# Mutating a minibinder against 5-hydroxyisourate hydrolase

The target is bacterial 5-hydroxyisourate hydrolase.

Target sequence: MTRLSTHVLDQRNGKPAAGVLVTLTRVGDPEPIARLRTNADGRLDAPLLEEGEGGTYQLEFEVKDYFEASGVSSPFLDRVPVQVTLAATESYHVPLLITPWSYSVYRGS

Starting binder: SNLSKEEKRQAMFRYLGLLHDALQNPSIKLSKEIVELAEEYGNEFRGTKDDDFAELSLRFVRQYREQN

Predicted complex (target, then binder):
Amino acid sequence: MTRLSTHVLDQRNGKPAAGVLVTLTRVGDPEPIARLRTNADGRLDAPLLEEGEGGTYQLEFEVKDYFEASGVSSPFLDRVPVQVTLAATESYHVPLLITPWSYSVYRGS
Amino acid sequence: SNLSKEEKRQAMFRYLGLLHDALQNPSIKLSKEIVELAEEYGNEFRGTKDDDFAELSLRFVRQYREQN
Repeated sequence: MTRLSTHVLDQRNGKPAAGVLVTLTRVGDPEPIARLRTNADGRLDAPLLEEGEGGTYQLEFEVKDYFEASGVSSPFLDRVPVQVTLAATESYHVPLLITPWSYSVYRGS
Repeated sequence: SNLSKEEKRQAMFRYLGLLHDALQNPSIKLSKEIVELAEEYGNEFRGTKDDDFAELSLRFVRQYREQN
């Protein structure tokens, strides 16, 4: 069973990114699996996927809405898609660092 | 140090951002003290709720030292 979680850091302001909307879909399936907002620590209160099948998934982060809600102009990045392939028997943690102009995605160890 | 745990946590986040910028732009040089503090705080937060960013801090410190 596959587990997926994320953690978002606002690199521009040096703090966890609270209130980022994160949507999870499975590639080939139009219905969202999860839609959650990051909490005050930049984490989700539940995993995006807890007992999922292996396959290809897409996380989508509403980065522009986050920065603009916090009073920061975000004229370049909008929604940030991250497409990942998950093995059926592994847990995945995917930290994301964001600015209005760039993002970096990692698999946590 | 006289910094609280939360102050160190916030500093770790700031140093992580500085390291990330310096790794992407070779003209940005960080002081030895900043790199050492990033390492110290990364080590302090390993195994905590912030383990993911602590691990990234330590990874970026290694990469920065290899490039500089």

All structures and binding outcomes here are computed, not measured.

## 1. What does G17A/S57T do to the binder?

Result: The mutant far outperforms the start in silico and becomes the current lead. In helix 1, Ala17 rests against target Gln11, which glycine only grazed, while Thr57 in helix 3 makes no lasting contact. Binder Arg14 also gains packing with target Gly14, and binder His20 a hydrogen bond to target Tyr106. Alanine may fill a small gap and steady the helix, though neither mutation is tested alone.

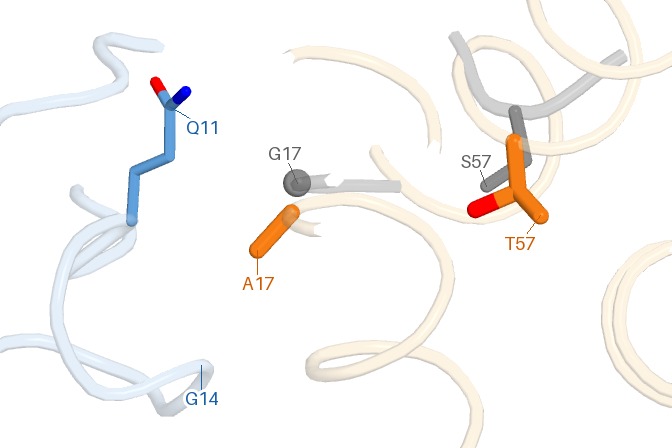
G17A/S57T near target Gln11 and Gly14, with old side chains gray, new ones orange and target residues blue. Throughout, dashed lines are the polar contacts of just the one model drawn; some don't hold up in repeat predictions, and the text doesn't count them.

## 2. How does L16F/K49D fare?

Result: Predicted binding is much weaker, and no reliable complex emerges. In the current lead, Leu16 of helix 1 touches target Leu9, and loop residue Lys49 forms a salt bridge with target Asp41. Phenylalanine may crowd the first site, and aspartate probably brings repulsion to the second.

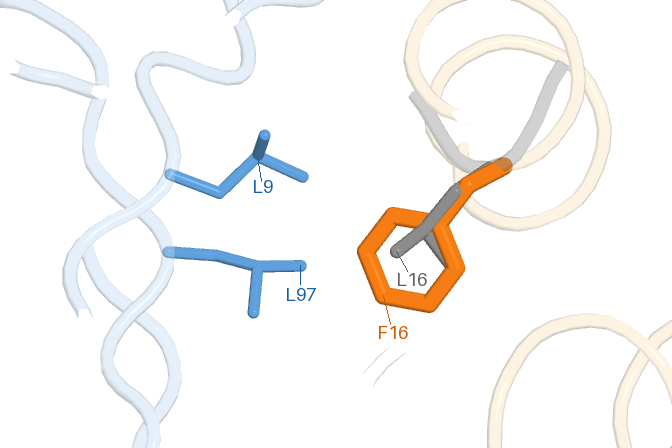
L16F beside target Leu9 and Leu97.

## 3. What happens with Q10E/D21A/R46G?

Result: This mutant underperforms the current lead by a wide margin in silico. In helix 1, Ala21 gives up a hydrogen bond to target Gln11, and position 10 stays peripheral. Binder Asp52 also loses its packing with target Pro95. Loop position 46 has no stable contact before or after, although glycine could loosen the loop.

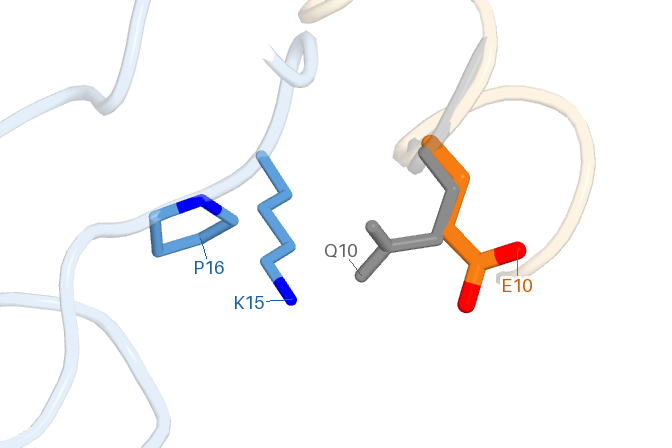
Q10E near target Lys15 and Pro16.

## 4. What is the effect of R14M/D52Y?

Result: The mutant is predicted to bind far more weakly and cannot be placed with confidence. It replaces helix 1's Arg14, which lies against target Gly14, and helix 3's Asp52, which hydrogen-bonds to target His7 and His93. A bulky, neutral tyrosine seems a poor substitute for a small carboxylate linking two histidines.

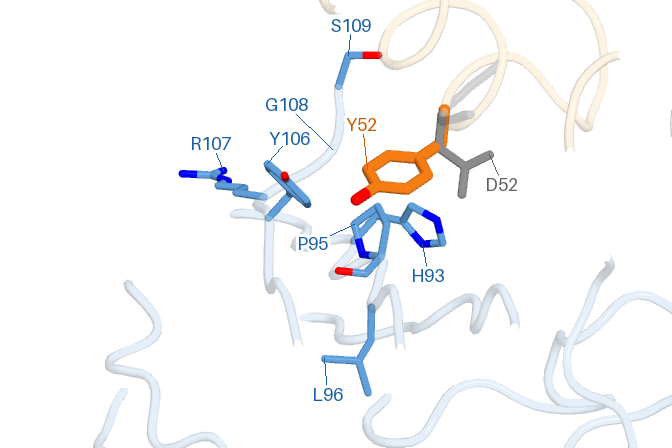
D52Y overlaid on the current lead's pose, near target His93, Pro95 and Tyr106.

## 5. How does D21A/L37K/L56M compare?

Result: It underperforms badly in silico, with no dependable binding mode. Ala21 cannot keep the hydrogen bond to target Gln11, and a flexible methionine replaces the helix 3 leucine resting on target Tyr106. Binder Leu37, in helix 2, has no steady target contact, so any harm from lysine there may come through the fold.

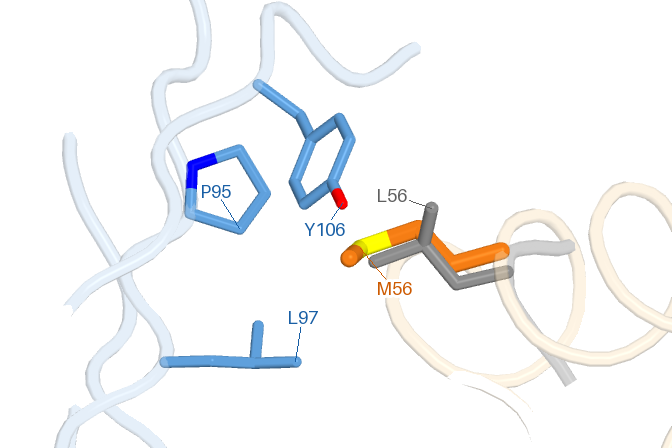
L56M beside target Pro95, Leu97 and Tyr106.

## 6. What follows from D52S/F53S/F60L?

Result: Much weaker binding is predicted, and the mutant's placement is uncertain. In the current lead's helix 3, Asp52 bonds to target His7 and His93, Phe53 covers target His7, Val8, Leu9 and Pro95, and Phe60 meets target Tyr106. Shrinking all three probably strips away both polar and hydrophobic support.

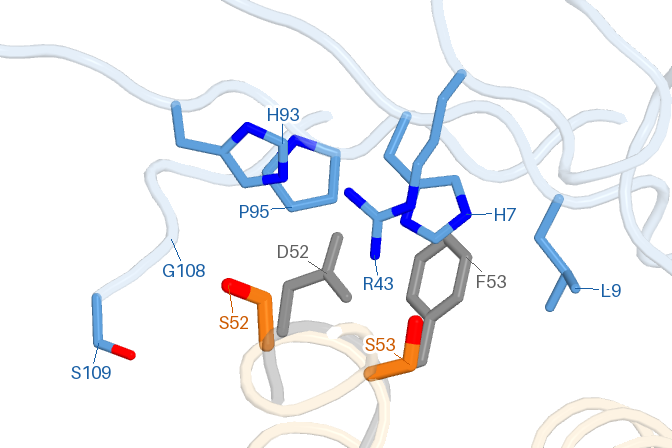
D52S/F53S overlaid on the current lead's pose, near target His7, Leu9, His93 and Pro95.

## 7. What does F13R/A17K/H20E change?

Result: In silico it greatly underperforms, yielding no trustworthy complex. Along the current lead's helix 1, Phe13 lies on target Leu9, Lys15 and Pro16, Ala17 meets target Gln11, and His20 hydrogen-bonds to target Gln11, Ser104 and Tyr106. Long, charged side chains are likely costly to bury along this face.

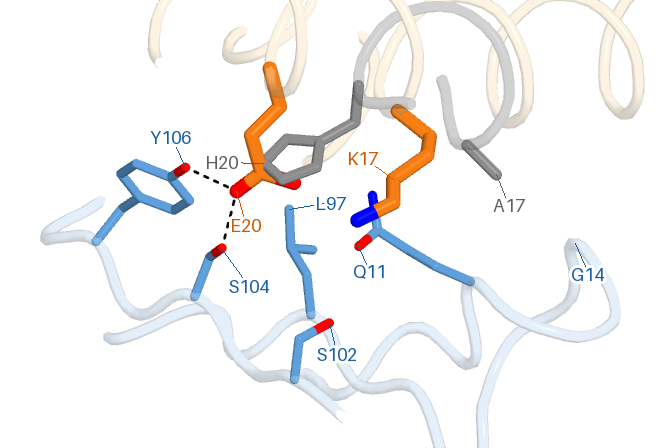
A17K/H20E near target Gln11, Leu97, Ser104 and Tyr106.

## 8. How does A17H/K49S/F60W perform?

Result: The mutant is expected to bind far more weakly, and its orientation is unresolved. Histidine and tryptophan may be too large for the places that binder Ala17 and Phe60 occupy against target Gln11 and Tyr106. Serine in the loop also cannot reproduce the salt bridge to target Asp41.

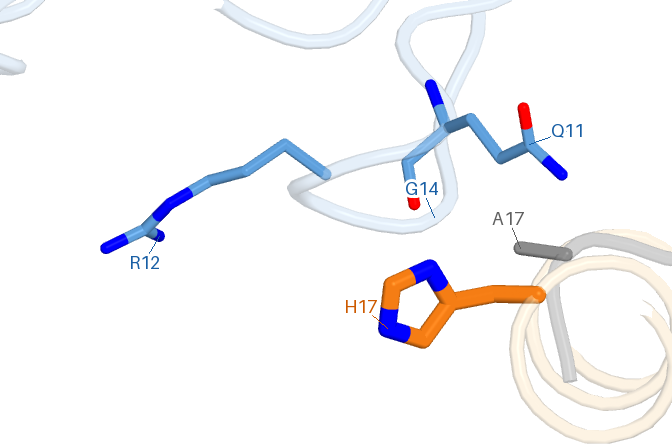
A17H beside target Gln11, Arg12 and Gly14.

## 9. What happens with Q10E/D21A/F53I?

Result: This mutant is predicted to bind more tightly and becomes the current lead. Ile53 keeps packing with target His7 and Leu9 but not Val8 or Pro95, and binder Phe60 now reaches target Leu97. Glu10 stays peripheral and Ala21 leaves target Gln11. Binder Leu16 loses packing with target Leu9, while binder His20 loses packing with target Gln11 and its bond to target Tyr106.

These contacts do not readily explain the gain. Mutant 3 shares Q10E/D21A, so the difference could lie in adding Ile53, keeping Arg46, or both.

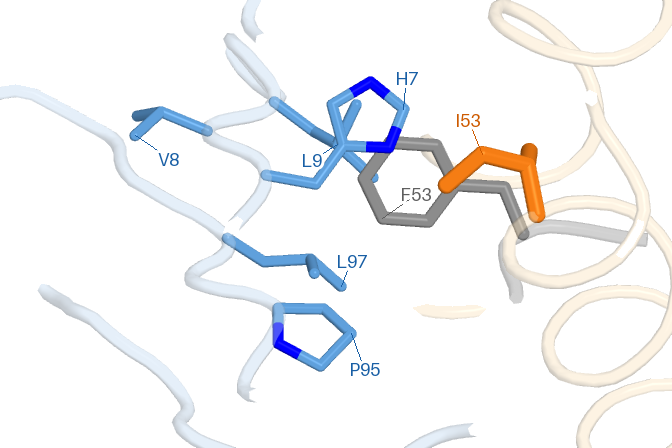
F53I near target His7, Val8, Leu9, Pro95 and Leu97.

## 10. How does A17N/H20L/K49Q fare?

Result: It underperforms the current lead heavily in silico, without a credible docked structure. Leucine cannot make binder His20's hydrogen bonds to target Gln11 and Ser104, and glutamine lacks the charge that pairs binder Lys49 with target Asp41. Asparagine may also overfill the space at binder position 17.

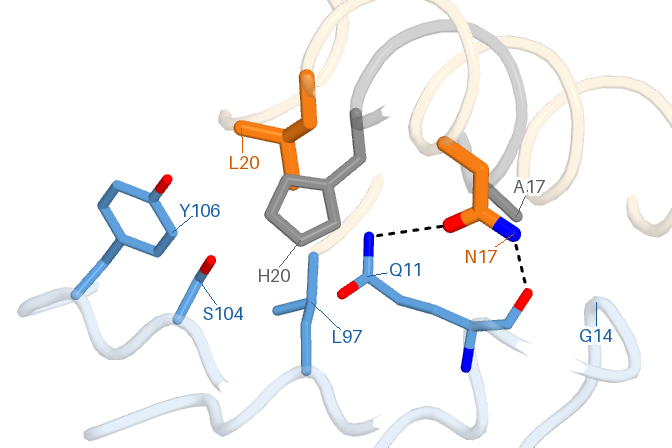
A17N/H20L near target Gln11, Leu97 and Ser104.

## 11. What is the effect of F13T/R14Q/D50E?

Result: Modelled binding is far weaker, with no well-defined complex. Threonine probably covers less of target Leu9, Lys15 and Pro16 than binder Phe13 does. The other mutations may disturb binder Arg14's packing against target Gly14 and the salt bridge from loop residue Asp50 to target Arg43, even though glutamate keeps the charge.

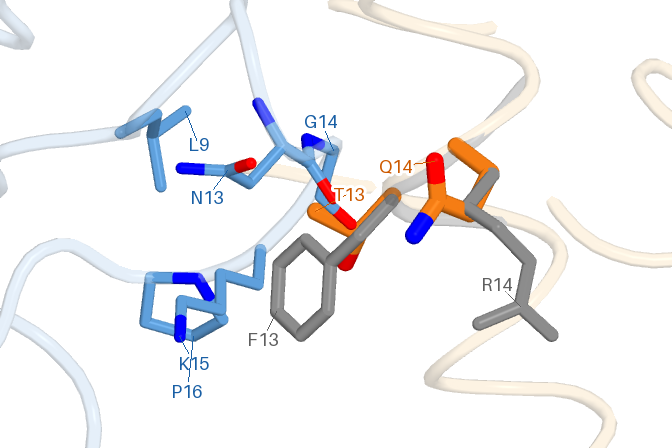
F13T/R14Q overlaid on the current lead's pose, near target Leu9, Gly14, Lys15 and Pro16.

## 12. How does L18Q/G42A/N43E compare?

Result: It outperforms the current lead in silico and takes its place. Position 18 in helix 1 and positions 42 and 43 in helix 2 form no lasting target contacts before or after, so the interface offers no explanation. Replacing glycine with alanine might stabilize helix 2, but the three effects cannot be separated.

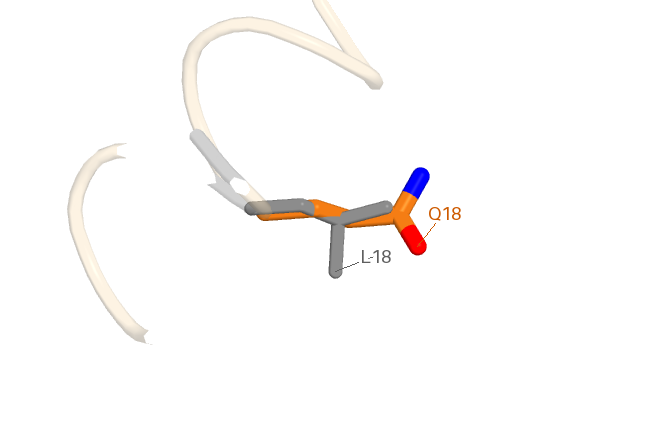
L18Q, with no target residue near enough to draw.

## 13. What does K49D/F60K do?

Result: The mutant is predicted to bind much more weakly. Asp49 keeps the backbone hydrogen bond to target Arg43 but loses the salt bridge to target Asp41, and Lys60 abandons the packing with target Leu97 and Tyr106. Binder His20 trades its bond to target Ser104 for packing with target Gln11. A new hydrogen bond from binder Asp51 to target Ser109 apparently cannot compensate.

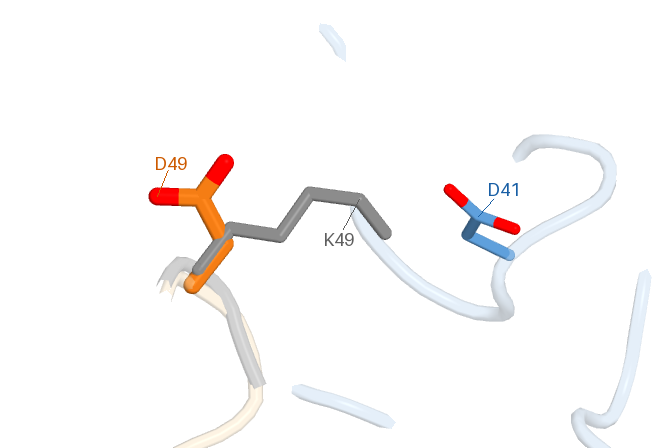
K49D beside target Asp41.

## 14. What follows from F13Y/L56F?

Result: In silico, the mutant underperforms sharply. Tyr13 retains target Leu9 and Pro16 and adds Lys15, while Phe56 keeps target Tyr106 and shifts from Leu97 to Pro95. Such modest changes do not explain the drop well; a partly buried hydroxyl or an awkwardly fitting ring might contribute.

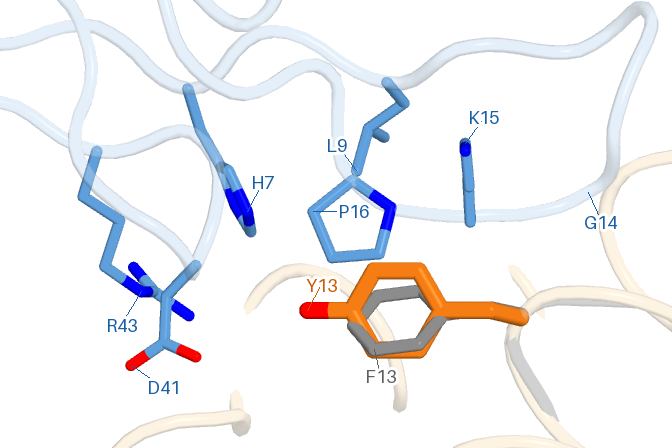
F13Y near target Leu9, Lys15, Pro16 and Asp41.

## 15. How does F13L/L16P/H20Y perform?

Result: Far weaker binding is computed, and no convincing arrangement appears. Binder Leu16 now only brushes the target, but proline there would probably distort helix 1. Leu13 offers less surface to target Leu9 and Pro16, and Tyr20 may be too long to copy histidine's bond to target Ser104.

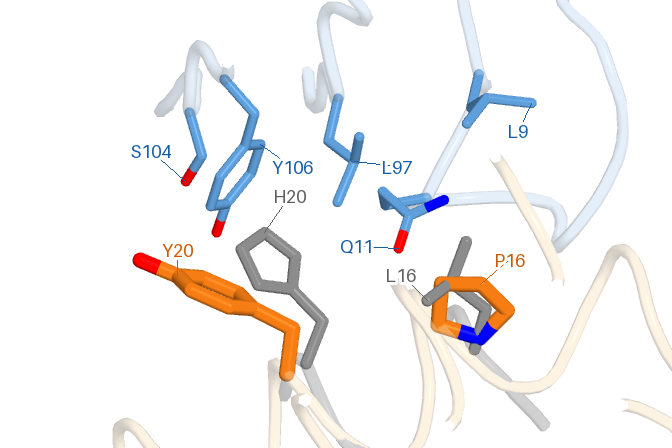
L16P/H20Y overlaid on the current lead's pose, near target Leu9, Gln11, Leu97 and Ser104.

## 16. What does Q24S/D52H/L56F change?

Result: This mutant strongly underperforms in silico and has no reliable placement. Gln24 in helix 1 only skims target Ser102, so the helix 3 mutations are likelier causes. His52 lacks the negative charge that pairs with target Arg43, and Phe56 may fit target Leu97 and Tyr106 less well than leucine.

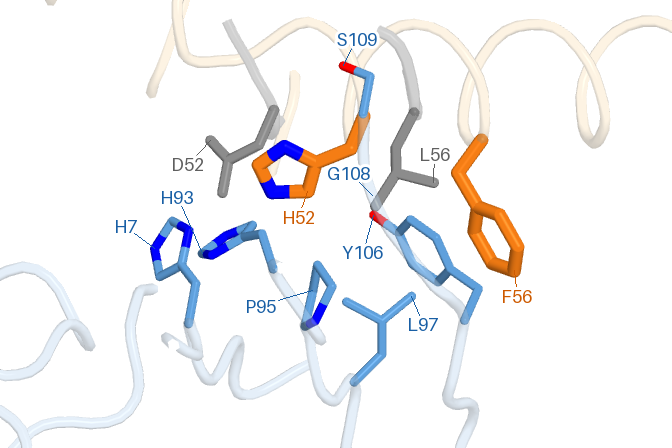
D52H/L56F near target His7, His93, Leu97 and Tyr106.

## 17. What happens with D50Y/D52Y/I53L?

Result: It is predicted to bind much more weakly, and its complex is uncertain. The tyrosines remove both carboxylates that pair with target Arg43, probably also disrupting the bonds to target His7 and His93. Any effect of the milder I53L, beside target His7 and Leu9, is masked.

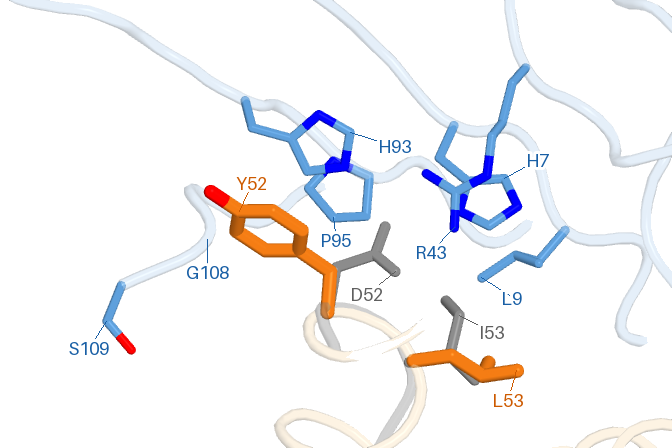
D52Y/I53L overlaid on the current lead's pose, near target His7, Leu9, Arg43 and His93.

## Which design comes out best?

Mutant 12, carrying Q10E/G17A/L18Q/D21A/G42A/N43E/F53I/S57T, is best overall. It far outperforms the start in silico and has a confidently predicted interface.

Final binder: SNLSKEEKREAMFRYLAQLHAALQNPSIKLSKEIVELAEEYAEEFRGTKDDDIAELTLRFVRQYREQN

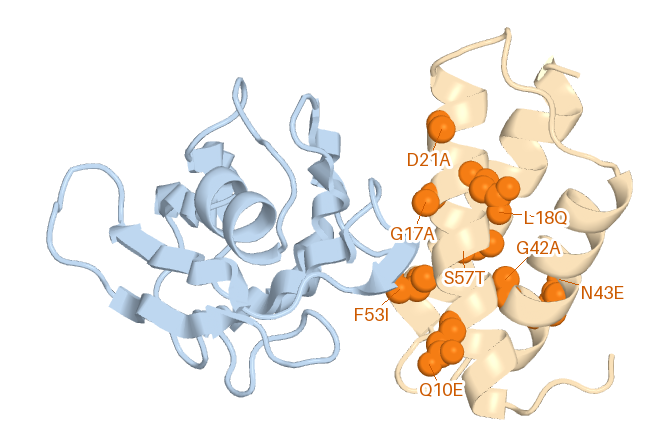
The final complex, with the target pale blue, the binder pale orange and side chains that differ from the start as orange spheres.

## What does this target want from a binder?

The predictions favor hydrophobic packing supported by matched polar groups, although every mutant combines mutations, so individual preferences are inferences. In helix 1, they favor Phe13 on target Leu9 and Pro16, Arg14 on target Gly14, a small Ala17 against target Gln11, and His20 touching target Leu97 while bonding to target Ser104. In helix 3, they favor nonpolar side chains: Ile53 on target His7 and Leu9, with Leu56 and Phe60 over target Leu97 and Tyr106.

The preferred charges are complementary. Binder Arg9 and Lys49 pair with target Asp41, while binder Asp50 and Asp52 pair with target Arg43, and Asp52 also bonds to target His7 and His93.

The predictions argue against losing the binder's charges at 49 and 52, enlarging 17 or 56, replacing Phe13 or His20, adding charge at 60, or putting proline in helix 1. Positions away from the interface can also improve predicted binding, perhaps by supporting the fold.